The target was phosphoheptose isomerase, with the sequence: MLTKEEIAKEVAQSLEEKGLTIVDKDFERPWGGFYRIADSDLPKFLDIYYQGVELPEYARTMNASPKILVVEPWKRLSWQVHERRSEVWRVVRGPIAVYQSPTDEQPEDPKSYIKDEVVTLPQGTRHRLVGEDDWGVVAEIWVHTDPSNPSNEDDIRRIQDDFGR

The starting design was a 76-residue minibinder: MLDEVRERLLRRAGDSPDARARVEKAFRKARASPEPERAQARDASRRLGIHYARPGLSPEEAAVRDEVKEILEELA

Structure prediction before any mutation:
């Protein structure tokens, strides 16, 4: 199994080879890390990672910011919700598991997703990404509800967090 | 195979009613699929791994989690 440094390097190299511009990263997250891709690369990002995907209606505005998530085996992100965005995920490397609910109450069981499967998370959907037995990699677009006031990393309410954040 | 994996995990759960019940629940759910026993054992083990991907595990729960990791490597 790859180390965190090895998977981060492998993902960054893949993004660079595909001609995508990394504009931010954070691999100090206790569950893994992320790369943010330039908003100007959104069309290319969609052609690469969302090829053949029928995007949900809320994403048709194309007012979105692309991101790659990397999750460590048997770690999970916070149980969370956002005020200013919807999300669409596509699994690049799976399996991974996802809890989701219209309310703050986390379901007992998540759903597992494998490579190329899509997760739709309209604004207000509570969700939590979970790593399974190997590194997970997820393509993500943040679909901003108000383009004049876009979502950001601080647009989060953490309902429960394994890491005390 | 399936019963053997279940019994390995039950041994790690020891006398903990909660840990034992969780193992039994995972295997009951996995048996509901039409998959072969190897796939069912992997499914049950993955369900437990996800459930125990959290802090604050009891000693019995941590023992089950550790055995799940061993089993998943064996079934890979």
């Amino acid at each position: 199994m790859l180390t965190k440094e090895e998977i981060a390097k492998e993902v960054a190299q893949s993004l660079e080879e595909k001609g995508l511009t990394i504009v931010d990263k954070d691999f100090e997250r206790p569950w893994g890390g992320f790369y943010r891709i330039a908003d100007s690369d959104l069309p290319k990002f969609l052609d690469i990672y969302y090829q053949g995907v029928e995007l949900p209606e809320y994403a048709r505005t194309m007012n979105a910011s692309p991101k790659i998530l990397v999750v460590e085996p048997w770690k999970r992100l916070s149980w969370q919700v956002h005020e200013r965005r919807s999300e669409v995920w596509r699994v690049v490397r799976g399996p991974i598991a996802v809890y989701q609910s219209p309310t703050d109450e986390q379901p007992e069981d998540p759903k597992s997703y494998i490579k190329d499967e899509v997760v739709t998370l309209p604004q207000g959907t509570r969700h939590r990404l979970v790593g399974e037995d190997d590194w997970g990699v997820v393509a993500e677009i943040w679909v901003h509800t108000d383009p004049s006031n876009p979502s950001n990393e601080d647009d989060i309410r953490r309902i429960q967090d394994d890491f005390g954040r | 195979m399936l019963d053997e994996v279940r019994e390995r995990l039950l041994r790690r759960a020891g006398d903990s009613p909660d840990a034992r019940a969780r193992v039994e629940k995972a295997f009951r759910k996995a048996r509901a699929s039409p998959e072969p026993e190897r796939a069912q054992a992997r499914d049950a083990s993955r369900r437990l791994g996800i459930h125990y991907a959290r802090p604050g595990l009891s000693p019995e729960e941590a023992a089950v989690r550790d055995e799940v990791k061993e089993i998943l490597e064996e079934l890979a």

The site combined strand residues Ala97, Tyr99 and Val130 with loops bearing Trp74, Arg76, Pro110 and several acidic side chains. From helix 2 of the binder, Arg22 and Lys25 formed salt bridges with target Glu108, and Lys29 with Asp109. Ile50 in helix 3 rested against target Ala97, Pro110 and Glu132. In the following loop, Ala53 touched target Trp74 and made a backbone hydrogen bond to Arg76, while Pro55 lay against target Asp162. Lys69 and Leu72 in helix 4 also met Trp74. All structures and changes in binding were computed, and none was checked by experiment.

The first variant, Gly49→Ser/Arg54→Pro, gave a large predicted loss. Gly49 in helix 3 had grazed target Trp74, and loop residue Arg54 had grazed target Arg76 and Asp162. The variant could not be placed reliably on the target. Serine may have crowded the tryptophan, or proline may have distorted the loop, but the effects could not be separated.

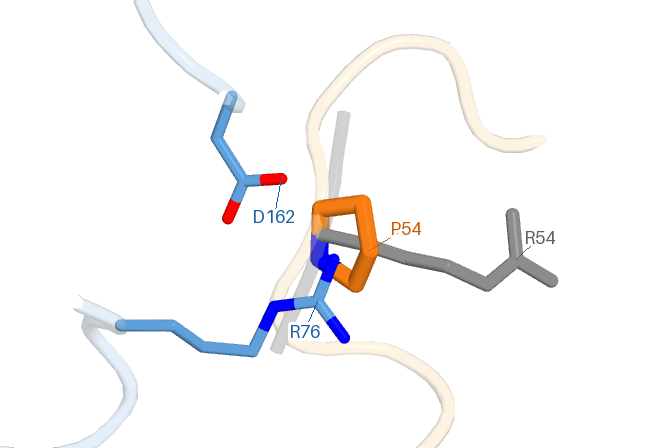
Arg54→Pro is shown near target Arg76 and Asp162, with the old side chain gray, the new one orange and target residues blue. Each close-up shows one of several predicted models, with close polar atoms joined by dashes; the discussion ignores those that don't recur across predictions.

Leu72→Val left computed binding about the same. The shorter side chain in helix 4 lay against target Asp133 instead of Trp74, and binder Arg42 gained a salt bridge to Asp133. These changes may have offset one another. The starting sequence remained the working design.

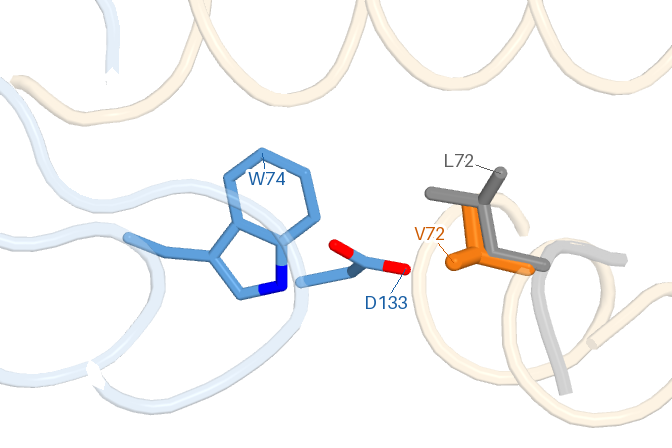
Leu72→Val is shown with target Trp74 and Asp133.

With Gly49→Asp, computed binding went down sharply. Glycine had made only glancing contact with target Trp74, and the aspartate variant had no dependable bound structure. Both variants that added a side chain here fared badly, suggesting a shortage of room. A carboxylate might also be repelled by target Glu132 and Asp133.

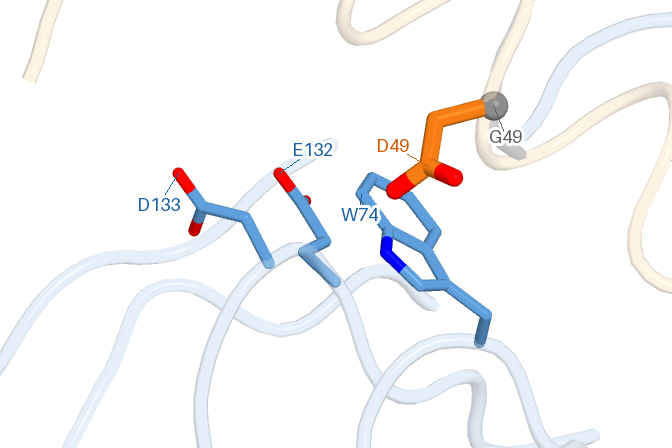
Gly49→Asp is overlaid on the earlier design's pose, near target Trp74, Glu132 and Asp133.

The Ile50→Met variant was predicted to bind more weakly. Methionine kept the contacts with target Pro110 and Glu132 but lost the one with Ala97. Although also hydrophobic, its long, flexible chain probably fitted this patch less well than branched isoleucine.

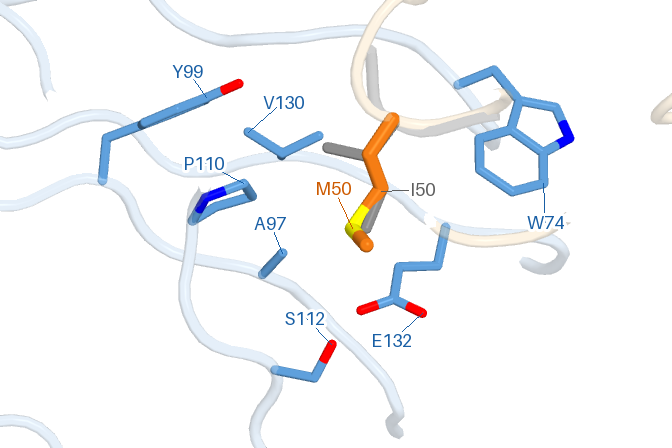
Ile50→Met is shown among target residues including Ala97, Pro110 and Glu132.

Arg54→Phe produced a predicted loss. Where arginine had brushed target Arg76 and Asp162, the phenyl ring settled against Arg76. That closer contact may not have repaid the removal of a positive charge near Asp162.

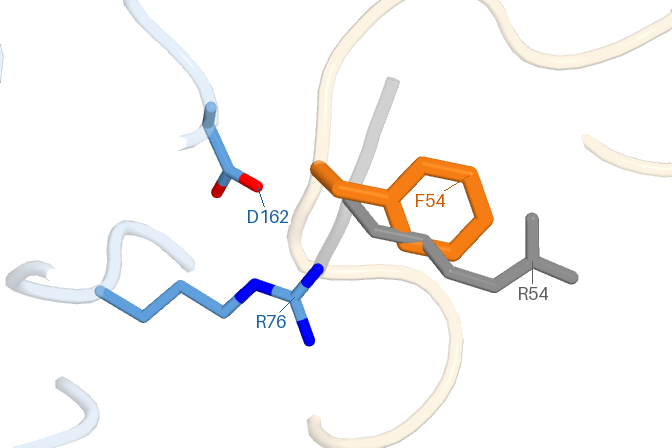
Arg54→Phe is shown beside target Arg76 and Asp162.

For Arg46→His/Ala53→Arg, the predicted loss was large. Arg46 in helix 3 had lightly touched target Trp74 and Glu132, while Ala53 had sat against Trp74 with its backbone bonded to target Arg76. No reliable complex emerged. Arginine may have been too bulky for so close an approach at position 53, although the histidine could also have contributed.

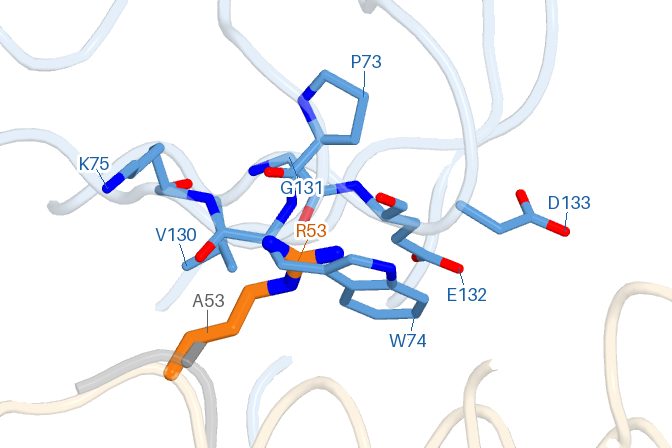
Ala53→Arg is overlaid on the earlier design's pose, near target Trp74, Lys75, Gly131 and Glu132.

Ile50→Asn/Ala53→Gln lowered computed binding. Asn50 still touched target Pro110 and hydrogen-bonded to Glu132, but no longer reached Ala97. Gln53 lay against target Trp74 and Arg76 and bonded to the backbone of Lys75 and Gly131. Polar groups must shed water to enter an interface, so the new hydrogen bonds may have added too little to replace the lost nonpolar packing. Neither mutation was tested alone.

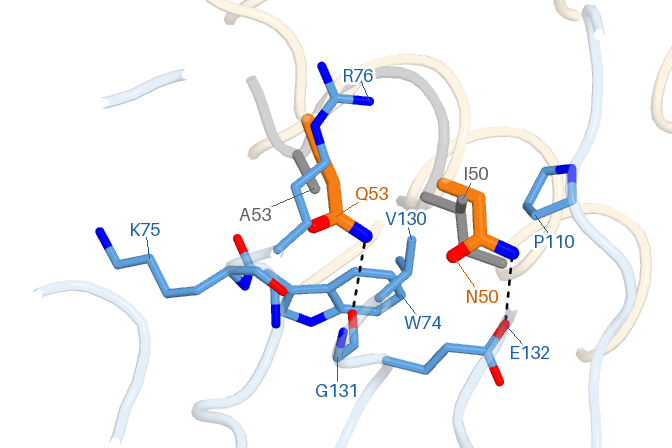
Ile50→Asn/Ala53→Gln is shown with target Trp74, Lys75, Arg76, Pro110, Gly131 and Glu132.

The Leu72→Phe variant was predicted to bind much more weakly. Leucine had rested on target Trp74, whereas phenylalanine left the binder's placement uncertain. Since the smaller valine had been tolerated, the rigid ring was probably too large for the space beside the tryptophan.

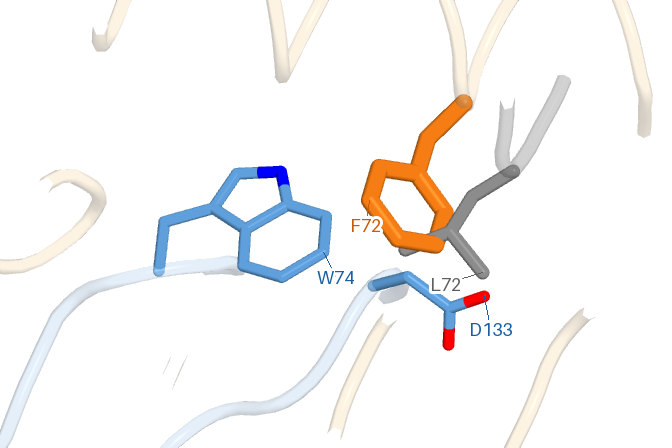
Leu72→Phe is shown near target Trp74 and Asp133.

Glu67→Asp/Leu72→Val gave a predicted gain and became the working design. Val72 again exchanged target Trp74 for Asp133, and binder Arg42 again paired with Asp133. Binder Lys25 also gained a salt bridge to target Asp109. Because valine alone had been neutral, Asp67 appeared to matter, either by itself or together with Val72. Yet neither glutamate nor aspartate at this helix 4 position held a lasting contact with the target, so the contacts did not reveal how it acted.

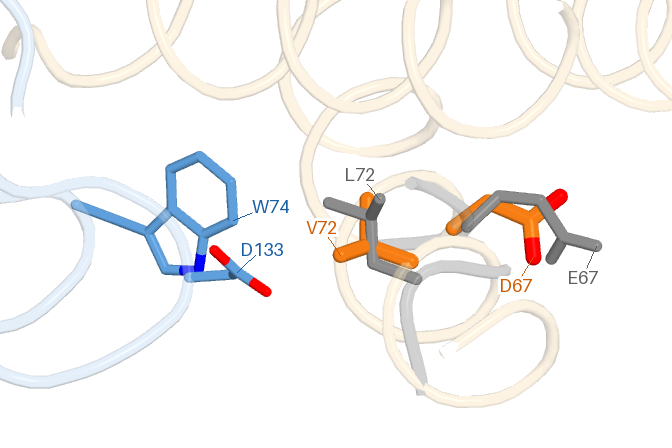
Glu67→Asp/Leu72→Val is shown with target Trp74 and Asp133.

With Pro55→His, computed binding went down. Histidine retained the contact with target Asp162, but binder Lys25 lost its bridge to Asp109, and Ala53 lost its packing against target Arg76. Proline restricts the backbone, and replacing it may have loosened the loop and shifted the binder's seating.

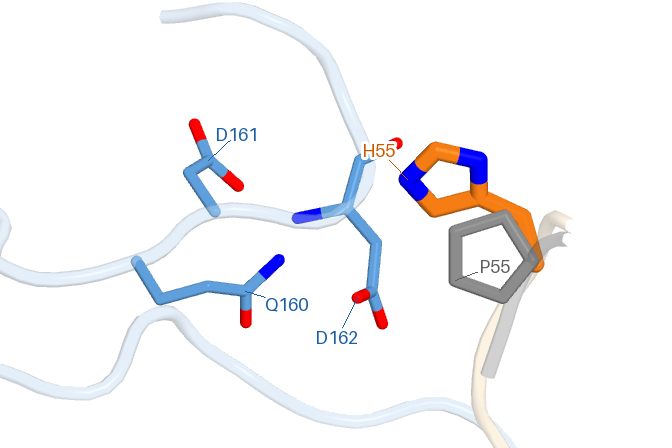
Pro55→His is shown beside target Gln160, Asp161 and Asp162.

Ile50→Leu caused a large predicted loss. Isoleucine had contacted target Ala97, Pro110 and Glu132, but its isomer yielded no trustworthy bound arrangement. Leucine branches one carbon farther from the backbone. Together with the methionine result, this suggested that the patch was sensitive to shape and preferred a branch at the β-carbon.

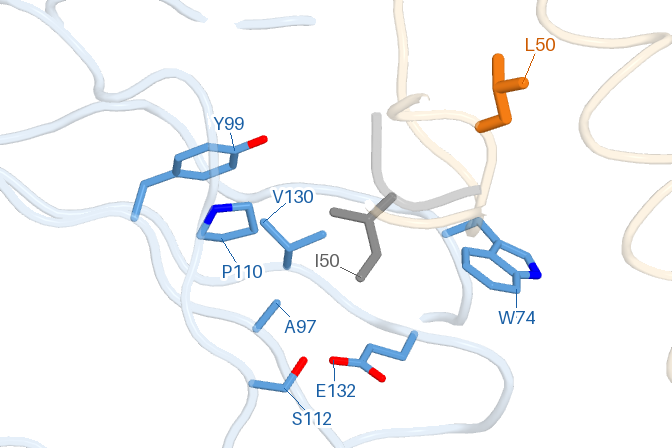
Ile50→Leu is overlaid on the earlier design's pose, among target Ala97, Tyr99, Pro110, Val130 and Glu132.

Arg42→Val made little difference to computed binding and was not kept. This helix 3 position lost its salt bridge to target Asp133, while binder Arg46 left Glu132 and paired with Asp133 instead. The second arginine, one helical turn away, apparently compensated for the first.

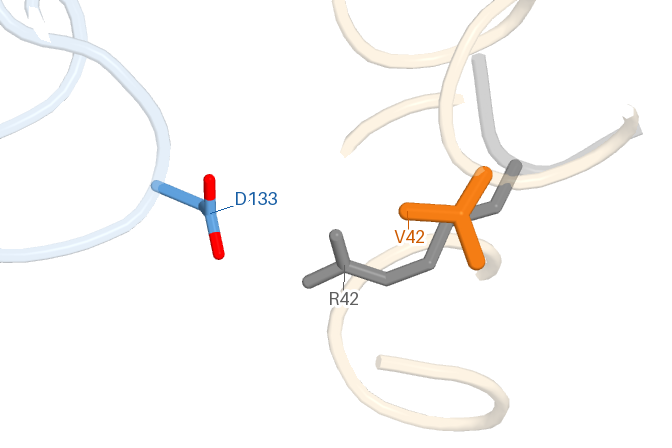
Arg42→Val is shown with target Asp133.

The Ala76→Arg variant was predicted to bind more tightly, and the mutation entered the working design. Alanine, at the binder's C-terminus, had made no persistent contact. Arginine reached target Asp133, forming both a salt bridge and a hydrogen bond to its backbone. Its length and its positively charged hydrogen-bond donors probably suited it to this acidic loop.

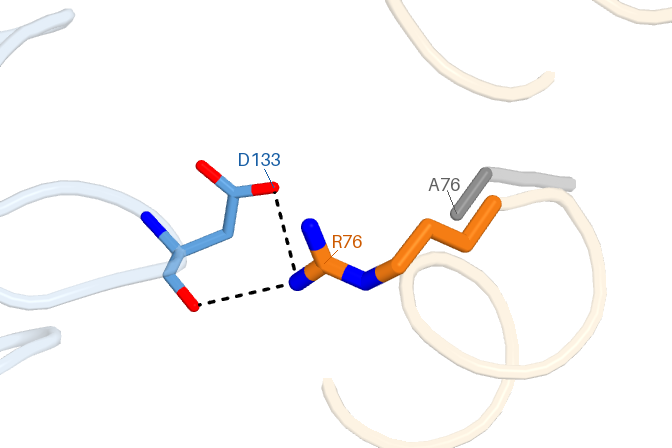
Binder Ala76→Arg is shown with target Asp133.

With Ile50→Val, computed binding went up, and valine was carried forward. It kept the contacts with target Ala97 and Glu132 and exchanged Pro110 for Val130. Valine retains isoleucine's β-branch with one carbon fewer, which may have let it sit more snugly against the target's strands. This reading also fitted the losses with methionine, leucine and the asparagine-containing variant, all of which lacked that branch.

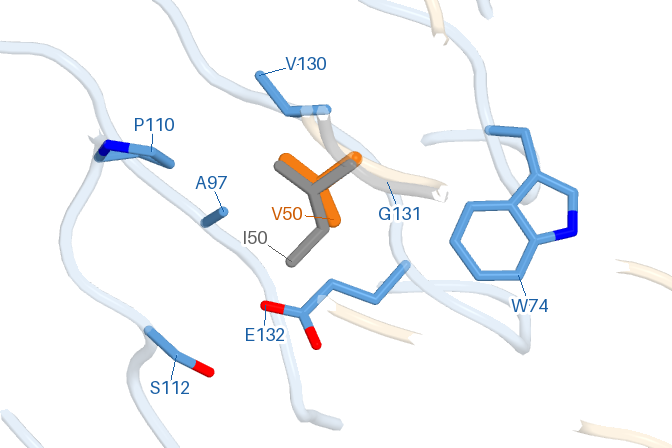
Ile50→Val is shown among target residues including Ala97, Pro110, Val130 and Glu132.

After Lys29→Arg, computed binding was essentially unchanged, and the working design kept lysine. The lysine had paired with target Asp109, whereas arginine found no stable partner. That bridge seemed dispensable, perhaps because binder Arg22 and Lys25 both engaged Asp109 by this stage.

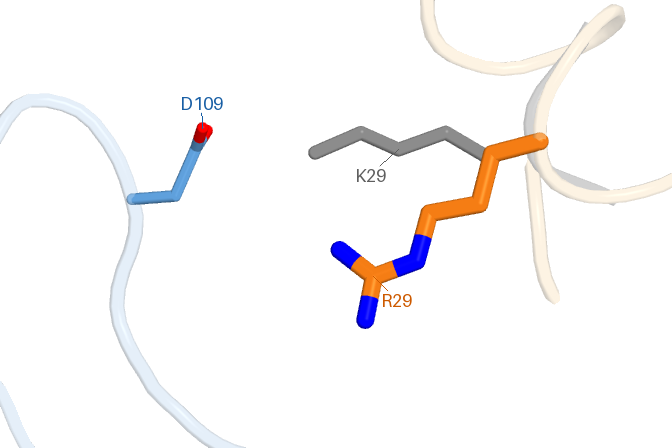
Lys29→Arg is shown near target Asp109.

Gly56→Asn brought neither a clear predicted gain nor a loss and was not adopted. Neither residue made sustained contact with the target, which probably explained the tolerance of this loop position.

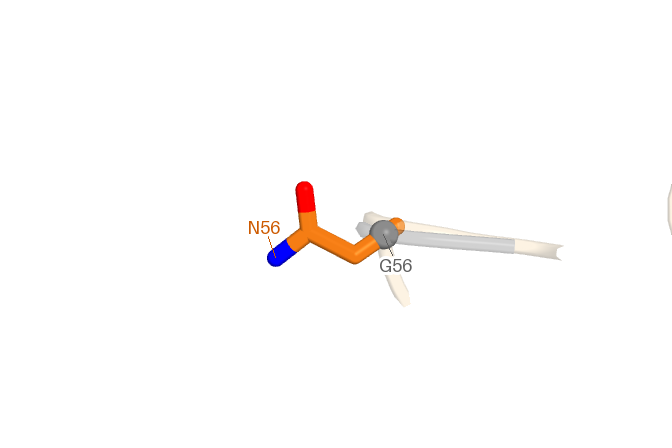
Gly56→Asn is shown with no target residue close enough to be drawn.

The Arg22→Gln/Pro55→His variant was predicted to bind far more weakly. Gln22 gave up arginine's salt bridges to target Glu108 and Asp109, while His55 stayed against Asp162. Histidine alone had caused a smaller loss, so removing the charge probably added to the damage, although that comparison involved an earlier working design.

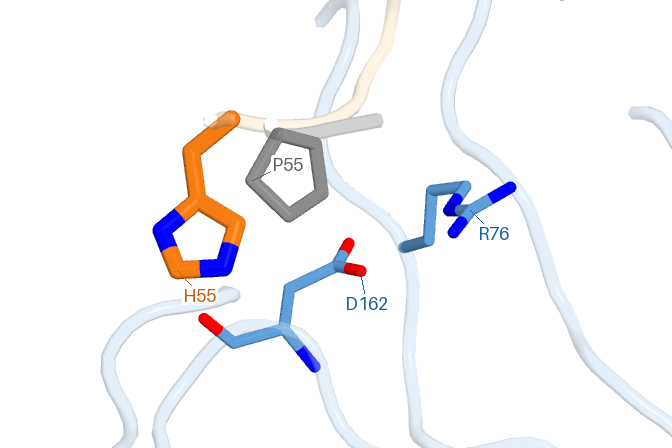
Pro55→His is shown with target Arg76 and Asp162.

Arg22→Asn/Arg54→Tyr resulted in a predicted loss. Asn22 made neither bridge to target Glu108 or Asp109. Tyr54 lay against target Arg76, which the arginine had only brushed, and binder Ala53 regained a backbone hydrogen bond to that residue. The lost bridges were a plausible cause, but phenylalanine at position 54 had been unfavorable by itself, so either mutation could have been responsible.

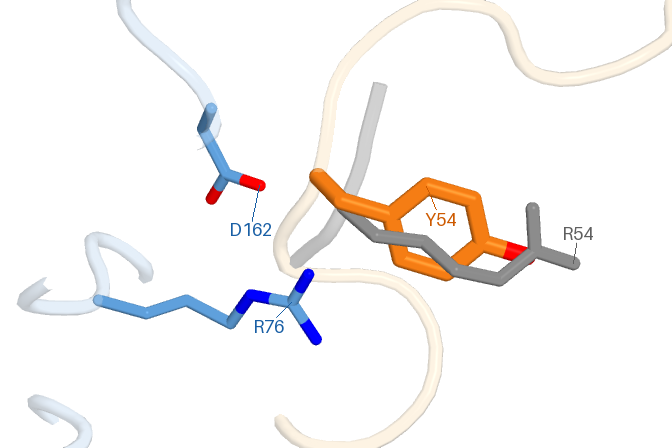
Arg54→Tyr is shown beside target Arg76 and Asp162.

The best design overall carried Ile50→Val/Glu67→Asp/Leu72→Val/Ala76→Arg and was predicted to bind far more tightly than the start. Its interface was modelled with confidence, and in this complex Val72 rested against target Trp74. Its sequence was: MLDEVRERLLRRAGDSPDARARVEKAFRKARASPEPERAQARDASRRLGVHYARPGLSPEEAAVRDDVKEIVEELR

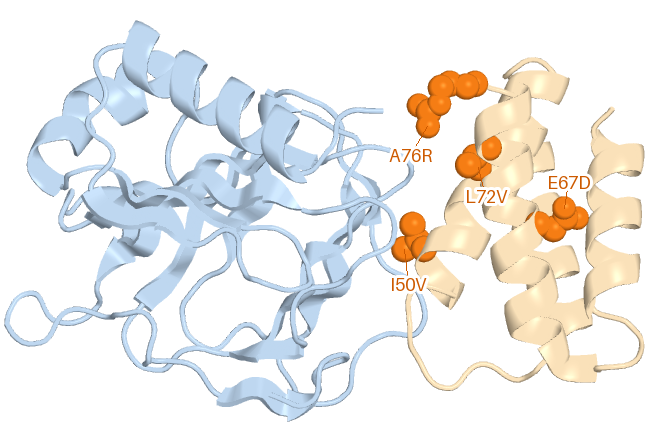
The whole final complex is shown with the target pale blue, the binder pale orange and the side chains that differ from the start as orange spheres.

For this target, the predictions favored a compact nonpolar center flanked by positive charge. Binder position 50 did best with a small β-branched side chain, valine, against target Ala97, Val130 and Glu132. Target Trp74 was covered by Ala53, Lys69 and a modest aliphatic residue at 72, with glycine preferred at 49. Around this center, binder Arg22 and Lys25 paired with target Glu108 and Asp109, Arg46 with Glu132, and the terminal Arg76 with Asp133, whereas the bridges from Lys29 and Arg42 could each be spared. The predictions also favored keeping Arg54 and Pro55 in the binder's loop and including Asp67 alongside Val72. They disfavored leucine or methionine at 50, aspartate at 49, and aromatic rings at 54 or 72. Less certainly, because these changes came only in pairs, they argued against enlarging Ala53 or removing the charge at 22.